# Side chains at the interface of a minibinder and PemK

A phenylalanine ends the chain of the growth inhibitor PemK from Burkholderiales, placing an aromatic ring beside a largely polar stretch of strands and loops. That surface is the target of an 85-residue minibinder. All structures and outcomes described here come from computation, not measurement.

Target sequence: MSATYWTPRPKPGDIVECRFPQQVGVPGPKDRPALVLQVEEAADDPAGSVVVVAYATSQNTTAVYPGEFVIDASAKTGLTKATKFDLVNHHRLPFDDAWFAPAPGKTPKHPRRGRLDLQDAVVKRKLQSAILEARSQPKAF

Starting binder: QLSYSLNGGSELFFKDLVASIIKEAKKVIATGSKNPELHRSILYRMARAGDYVGDLDDDEISAEERAFYKRFKRLFKEFKKLYLQ

The binder's helix 2 runs across the site, from the target's Y65 to its R32, and the loop after it reaches target K30. Helix 1 lies against the terminal phenylalanine, F141. Each trial is compared with the parent, meaning the best design so far.

## Helix 2 and the flanking loops

Trial 1 substitutes D to N at position 57, giving a far poorer predicted binder. In the parent, this loop aspartate forms a salt bridge with the target's K30; the variant cannot be placed reliably on the target. Asparagine has nearly the same shape but no charge, so the ion pair is probably what matters.

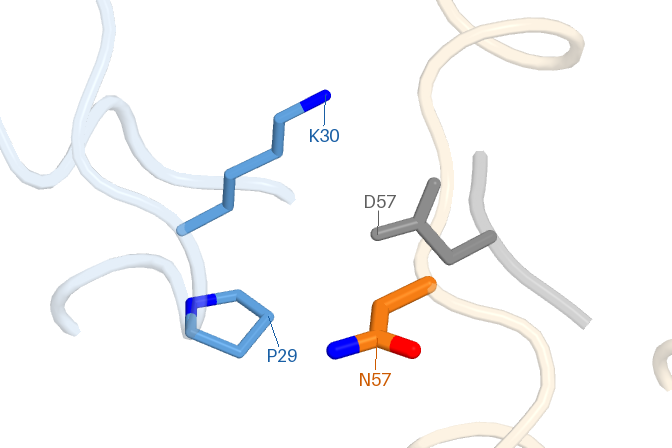
D to N at position 57 near target P29 and K30, with the old side chain gray, the new one orange and target residues blue. Only one of the repeated predictions is pictured each time, with dashes for its possible hydrogen bonds; the text goes by what most predictions agree on, which may be fewer bonds.

In trial 2, Y to I at position 44 underperforms in silico. The tyrosine, on helix 2, rests against the target's Y65 and P66. The variant has no dependable pose to inspect, but a shorter, branched side chain plausibly covers those rings less well.

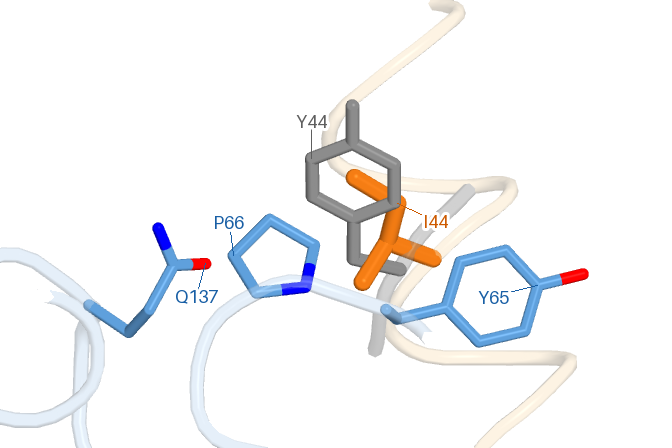
Y to I at position 44, with target Y65, P66 and Q137.

Trial 3 pairs N to G at position 7 with E to D at position 60, and is expected to hurt badly. Both sit in binder loops: N7 only grazes target H90, while E60 lies against target P29 and K30. No convincing complex emerges. A shorter acid or a looser backbone could be responsible, and the trial cannot separate them.

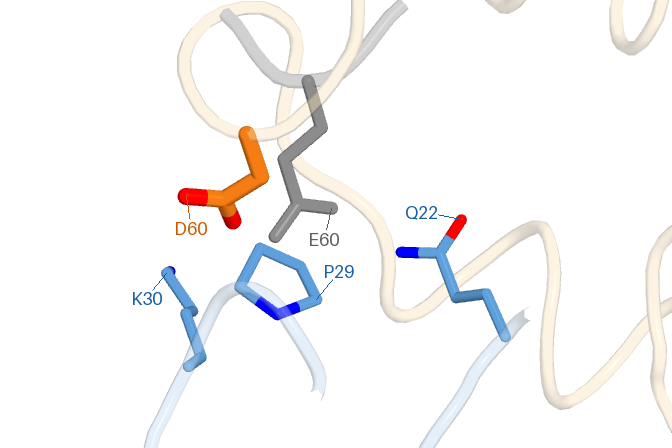
E to D at position 60, with target Q22, P29 and K30.

Trial 4, G to D at position 54, yields a better predicted binder. The glycine in helix 2 hardly reaches target Q59, whereas aspartate packs against it and hydrogen bonds to target N60. This seems to outweigh binder D51 losing its packing on target T57 and Q59. The variant becomes the parent.

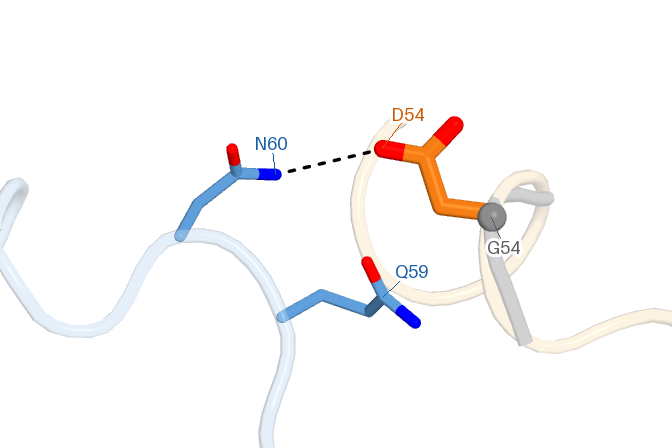
G to D at position 54, with target Q59 and N60.

Trial 5 combines F to L at position 13 with D to L at position 51 and underperforms severely in silico. In the parent, loop residue F13 leans on target Q23, and D51 hydrogen bonds to target N60 and forms a salt bridge with target K84. The variant's placement is uncertain. Leucine would relieve the like-charge approach to target E68 but forfeit those polar bonds, a likely cost, though neither substitution is tested alone.

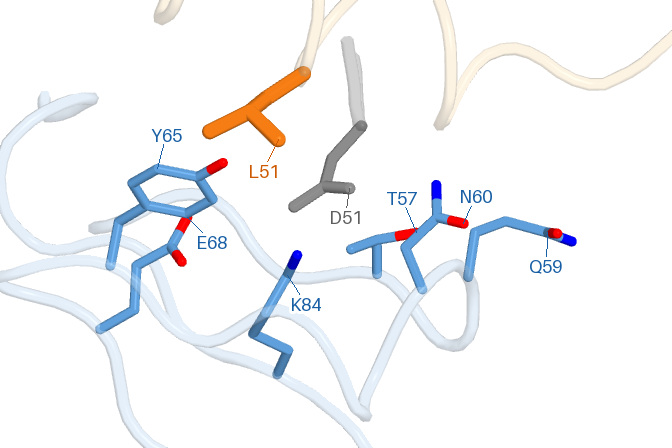
D to L at position 51, with target T57, Q59, N60, Y65, E68 and K84.

With A to F at position 47, trial 6 gives a much poorer predicted binder. The alanine's methyl group sits against the target's Y65, and with phenylalanine there is no trustworthy pose. Helix 2 probably passes too close to that tyrosine to admit another ring.

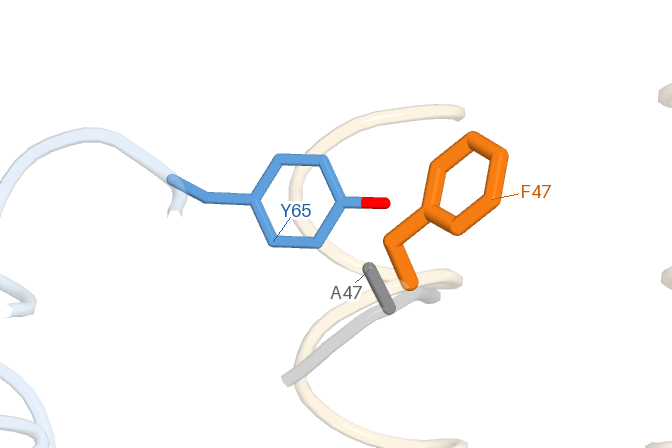
A to F at position 47, with target Y65.

Trial 7 makes R to L at position 48, which is expected to hurt greatly. From helix 2, the arginine lies along the target's D86 and V88 and hydrogen bonds to its Q137. The variant finds no reliable placement. Leucine might suit the valine, but it lacks the reach and polar tip that the rest of this patch appears to need.

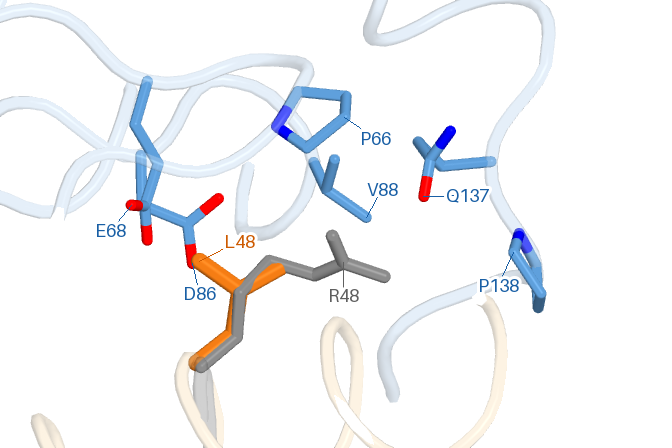
R to L at position 48, laid onto the parent's pose, with target P66, E68, D86, V88, Q137 and P138.

In trial 8, S to D at position 5 underperforms in silico. This loop serine has no consistent partner on the target, and the aspartate merely brushes target R135. The contacts do not explain the loss.

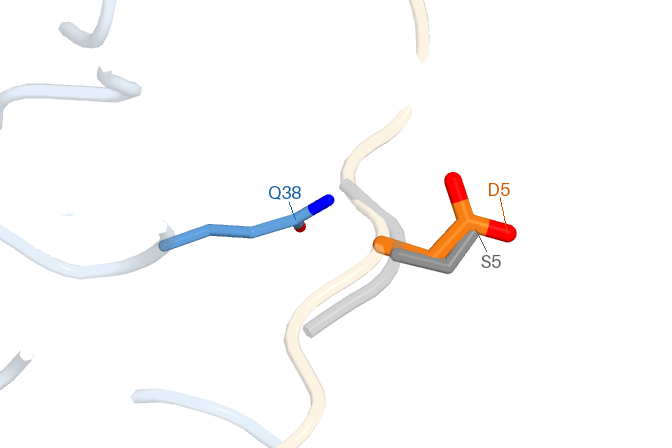
S to D at position 5, with target Q38.

## Around the target's Y55 and C-terminal tail

Trial 9 brings G to N at position 50 together with Y to R at position 52, and the pair outperforms the parent in silico. On helix 2, N50 just reaches target N60, where glycine has no steady contact. Binder Y52 packs against target Q22, Y55 and F141 and hydrogen bonds to the backbone of target P21; arginine keeps only the Y55 packing. The binder's L17, R45 and R48 also lose contacts with target A140, P138 and Q137, respectively.

These contacts hardly account for the gain. A positive charge near target D86 may help, as may replacing a helical glycine, but neither substitution can be credited alone. Both are carried forward.

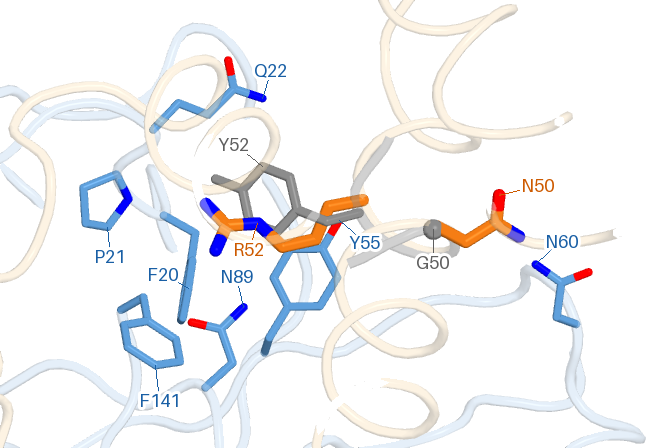
Y to R at position 52 and G to N at position 50, with target F20, P21, Q22, Y55, N60, N89 and F141.

Trial 10, L to A at position 17, is expected to help. Alanine on helix 1 still touches target F141, but the pose shifts. Binder R45 now packs against target A140, and binder R48 hydrogen bonds to target Q137 and the P66 backbone, while the backbone bond from binder L12 to target V24 is lost. The smaller side chain may let the helices settle more comfortably around the tail. A17 joins the parent.

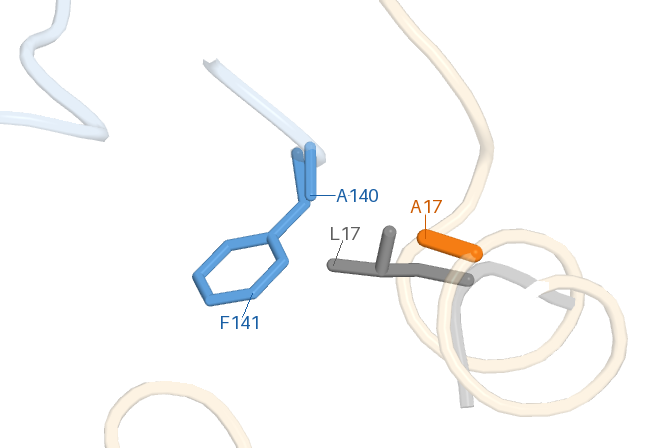
L to A at position 17, with target A140 and F141.

Trial 11 couples F to L at position 13 with R to V at position 45, producing a poorer predicted binder. Leucine preserves the packing on target Q23, but valine scarcely reaches target P138 and A140, where the arginine rests. Binder R48 trades its bonds to target P66 and Q137 for one to the P138 backbone, and takes over from binder R52 a salt bridge with target D86. Lost reach toward the tail is a reasonable explanation, although position 45 is not isolated.

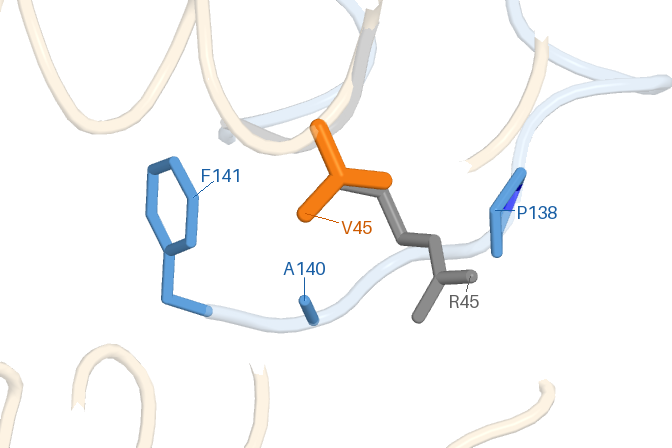
R to V at position 45, with target P138, A140 and F141.

## The polar face of helix 2 and the binder's N-terminal loop

In trial 12, D to N at position 54 underperforms by a wide margin in silico. Asparagine still lies against target Q59 but loses the hydrogen bond to target N60, as does binder D51, amid other rearrangements. Since aspartate fares better than both glycine and asparagine, the carboxylate itself seems important here.

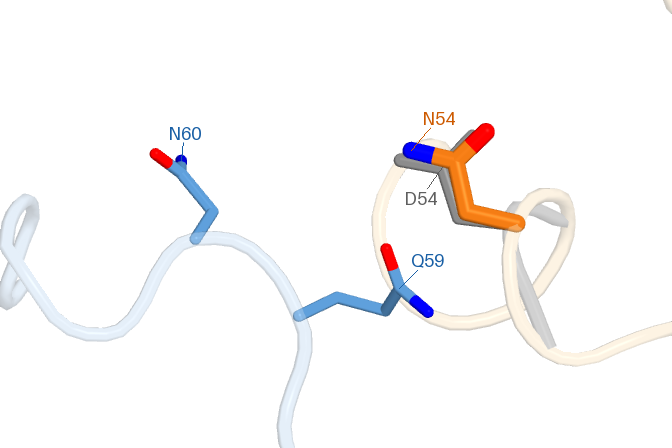
D to N at position 54, with target Q59 and N60.

Trial 13 introduces Y to H at position 4 and R to D at position 48, and the result is a far poorer predicted binder. In the parent, loop residue Y4 rests on target H90, and R48 spans target P66, D86, V88 and Q137. The variant has no credible pose. An aspartate facing D86 would probably be repelled, consistent with the sensitivity seen in trial 7, though the histidine may contribute.

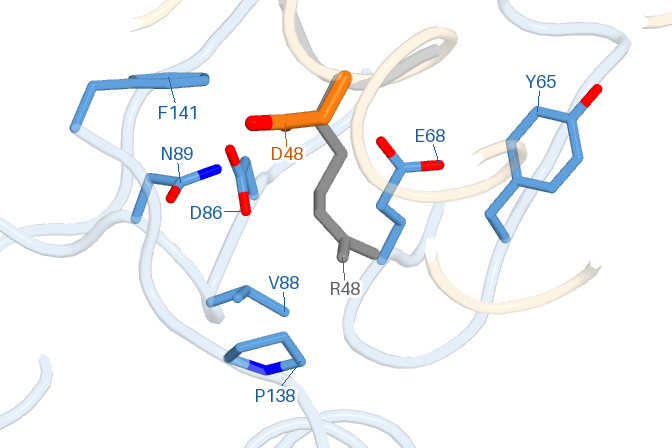
R to D at position 48, laid onto the parent's pose, with target Y65, E68, D86, V88, N89, P138 and F141.

Trial 14, F to D at position 13, leaves predicted binding about the same. Aspartate keeps the packing against target Q23 and adds a hydrogen bond to the backbone of target V24, while binder R52 changes partners and loses its salt bridge with target D86. Gains and losses may cancel, and the ring appears dispensable. The parent retains F13.

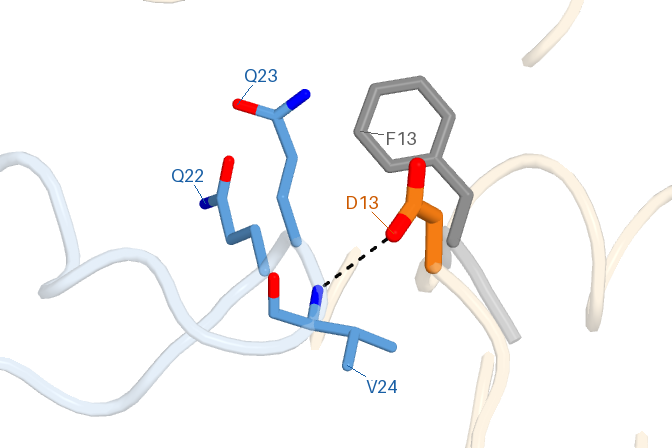
F to D at position 13, with target Q22, Q23 and V24.

R to P at position 48, in trial 15, is expected to hurt severely. Proline makes only glancing contact with target E68 and D86, giving up the arginine's packing and hydrogen bonds. Binder R52 also loses its links to target D86, N89 and H91. Proline may distort helix 2, but the missing arginine is what all the variants at this position share.

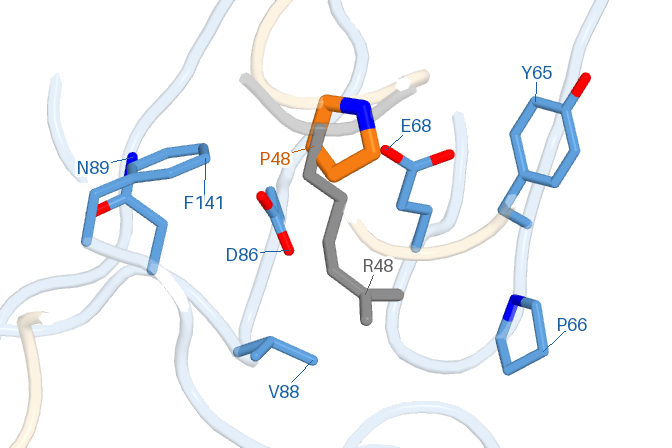
R to P at position 48, with target Y65, P66, E68, D86, V88, N89 and F141.

Trial 16 makes L to I at position 2 and L to F at position 6, and performs about level with the parent in silico. These loop leucines have little steady contact with the target. Isoleucine settles on target I131, and phenylalanine packs against target L37, V52, H90 and I131, its backbone hydrogen bonding to target Q38. The added contact brings no clear benefit, and neither substitution is kept.

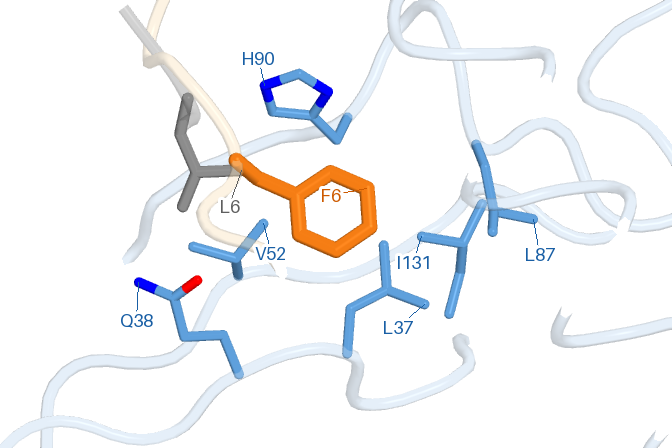
L to F at position 6, with target L37, Q38, V52, L87, H90 and I131.

## The interface as a whole

The best design is the one from trial 10, a far better predicted binder than the start, with a confidently modelled interface. It carries L to A at position 17, G to N at position 50, Y to R at position 52 and G to D at position 54.

Final binder: QLSYSLNGGSELFFKDAVASIIKEAKKVIATGSKNPELHRSILYRMARANDRVDDLDDDEISAEERAFYKRFKRLFKEFKKLYLQ

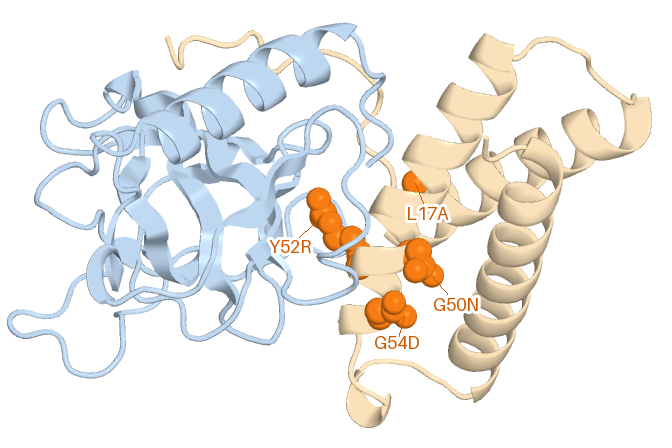
The final complex, with the target pale blue, the binder pale orange and side chains that differ from the start as orange spheres.

The predictions favor an interface carried by helix 2 and the loop after it. Aspartates at binder positions 54 and 57 meet target N60 and K30, and amides are poor replacements. Binder D51 and D55 pair with target K84 and R32, though neither is tested alone. Position 48 calls for arginine, and the best model also uses binder R52 against target Y55 and D86, and binder R45 along the tail.

For packing, the predictions favor an aromatic ring at binder position 44 and a small side chain at 47, both against target Y65, with another small one at 17 beside target F141. They argue against neutralizing the interface acids, crowding position 47 or replacing R48, and show no clear reward for extra hydrophobic contact from the binder's N-terminal loop.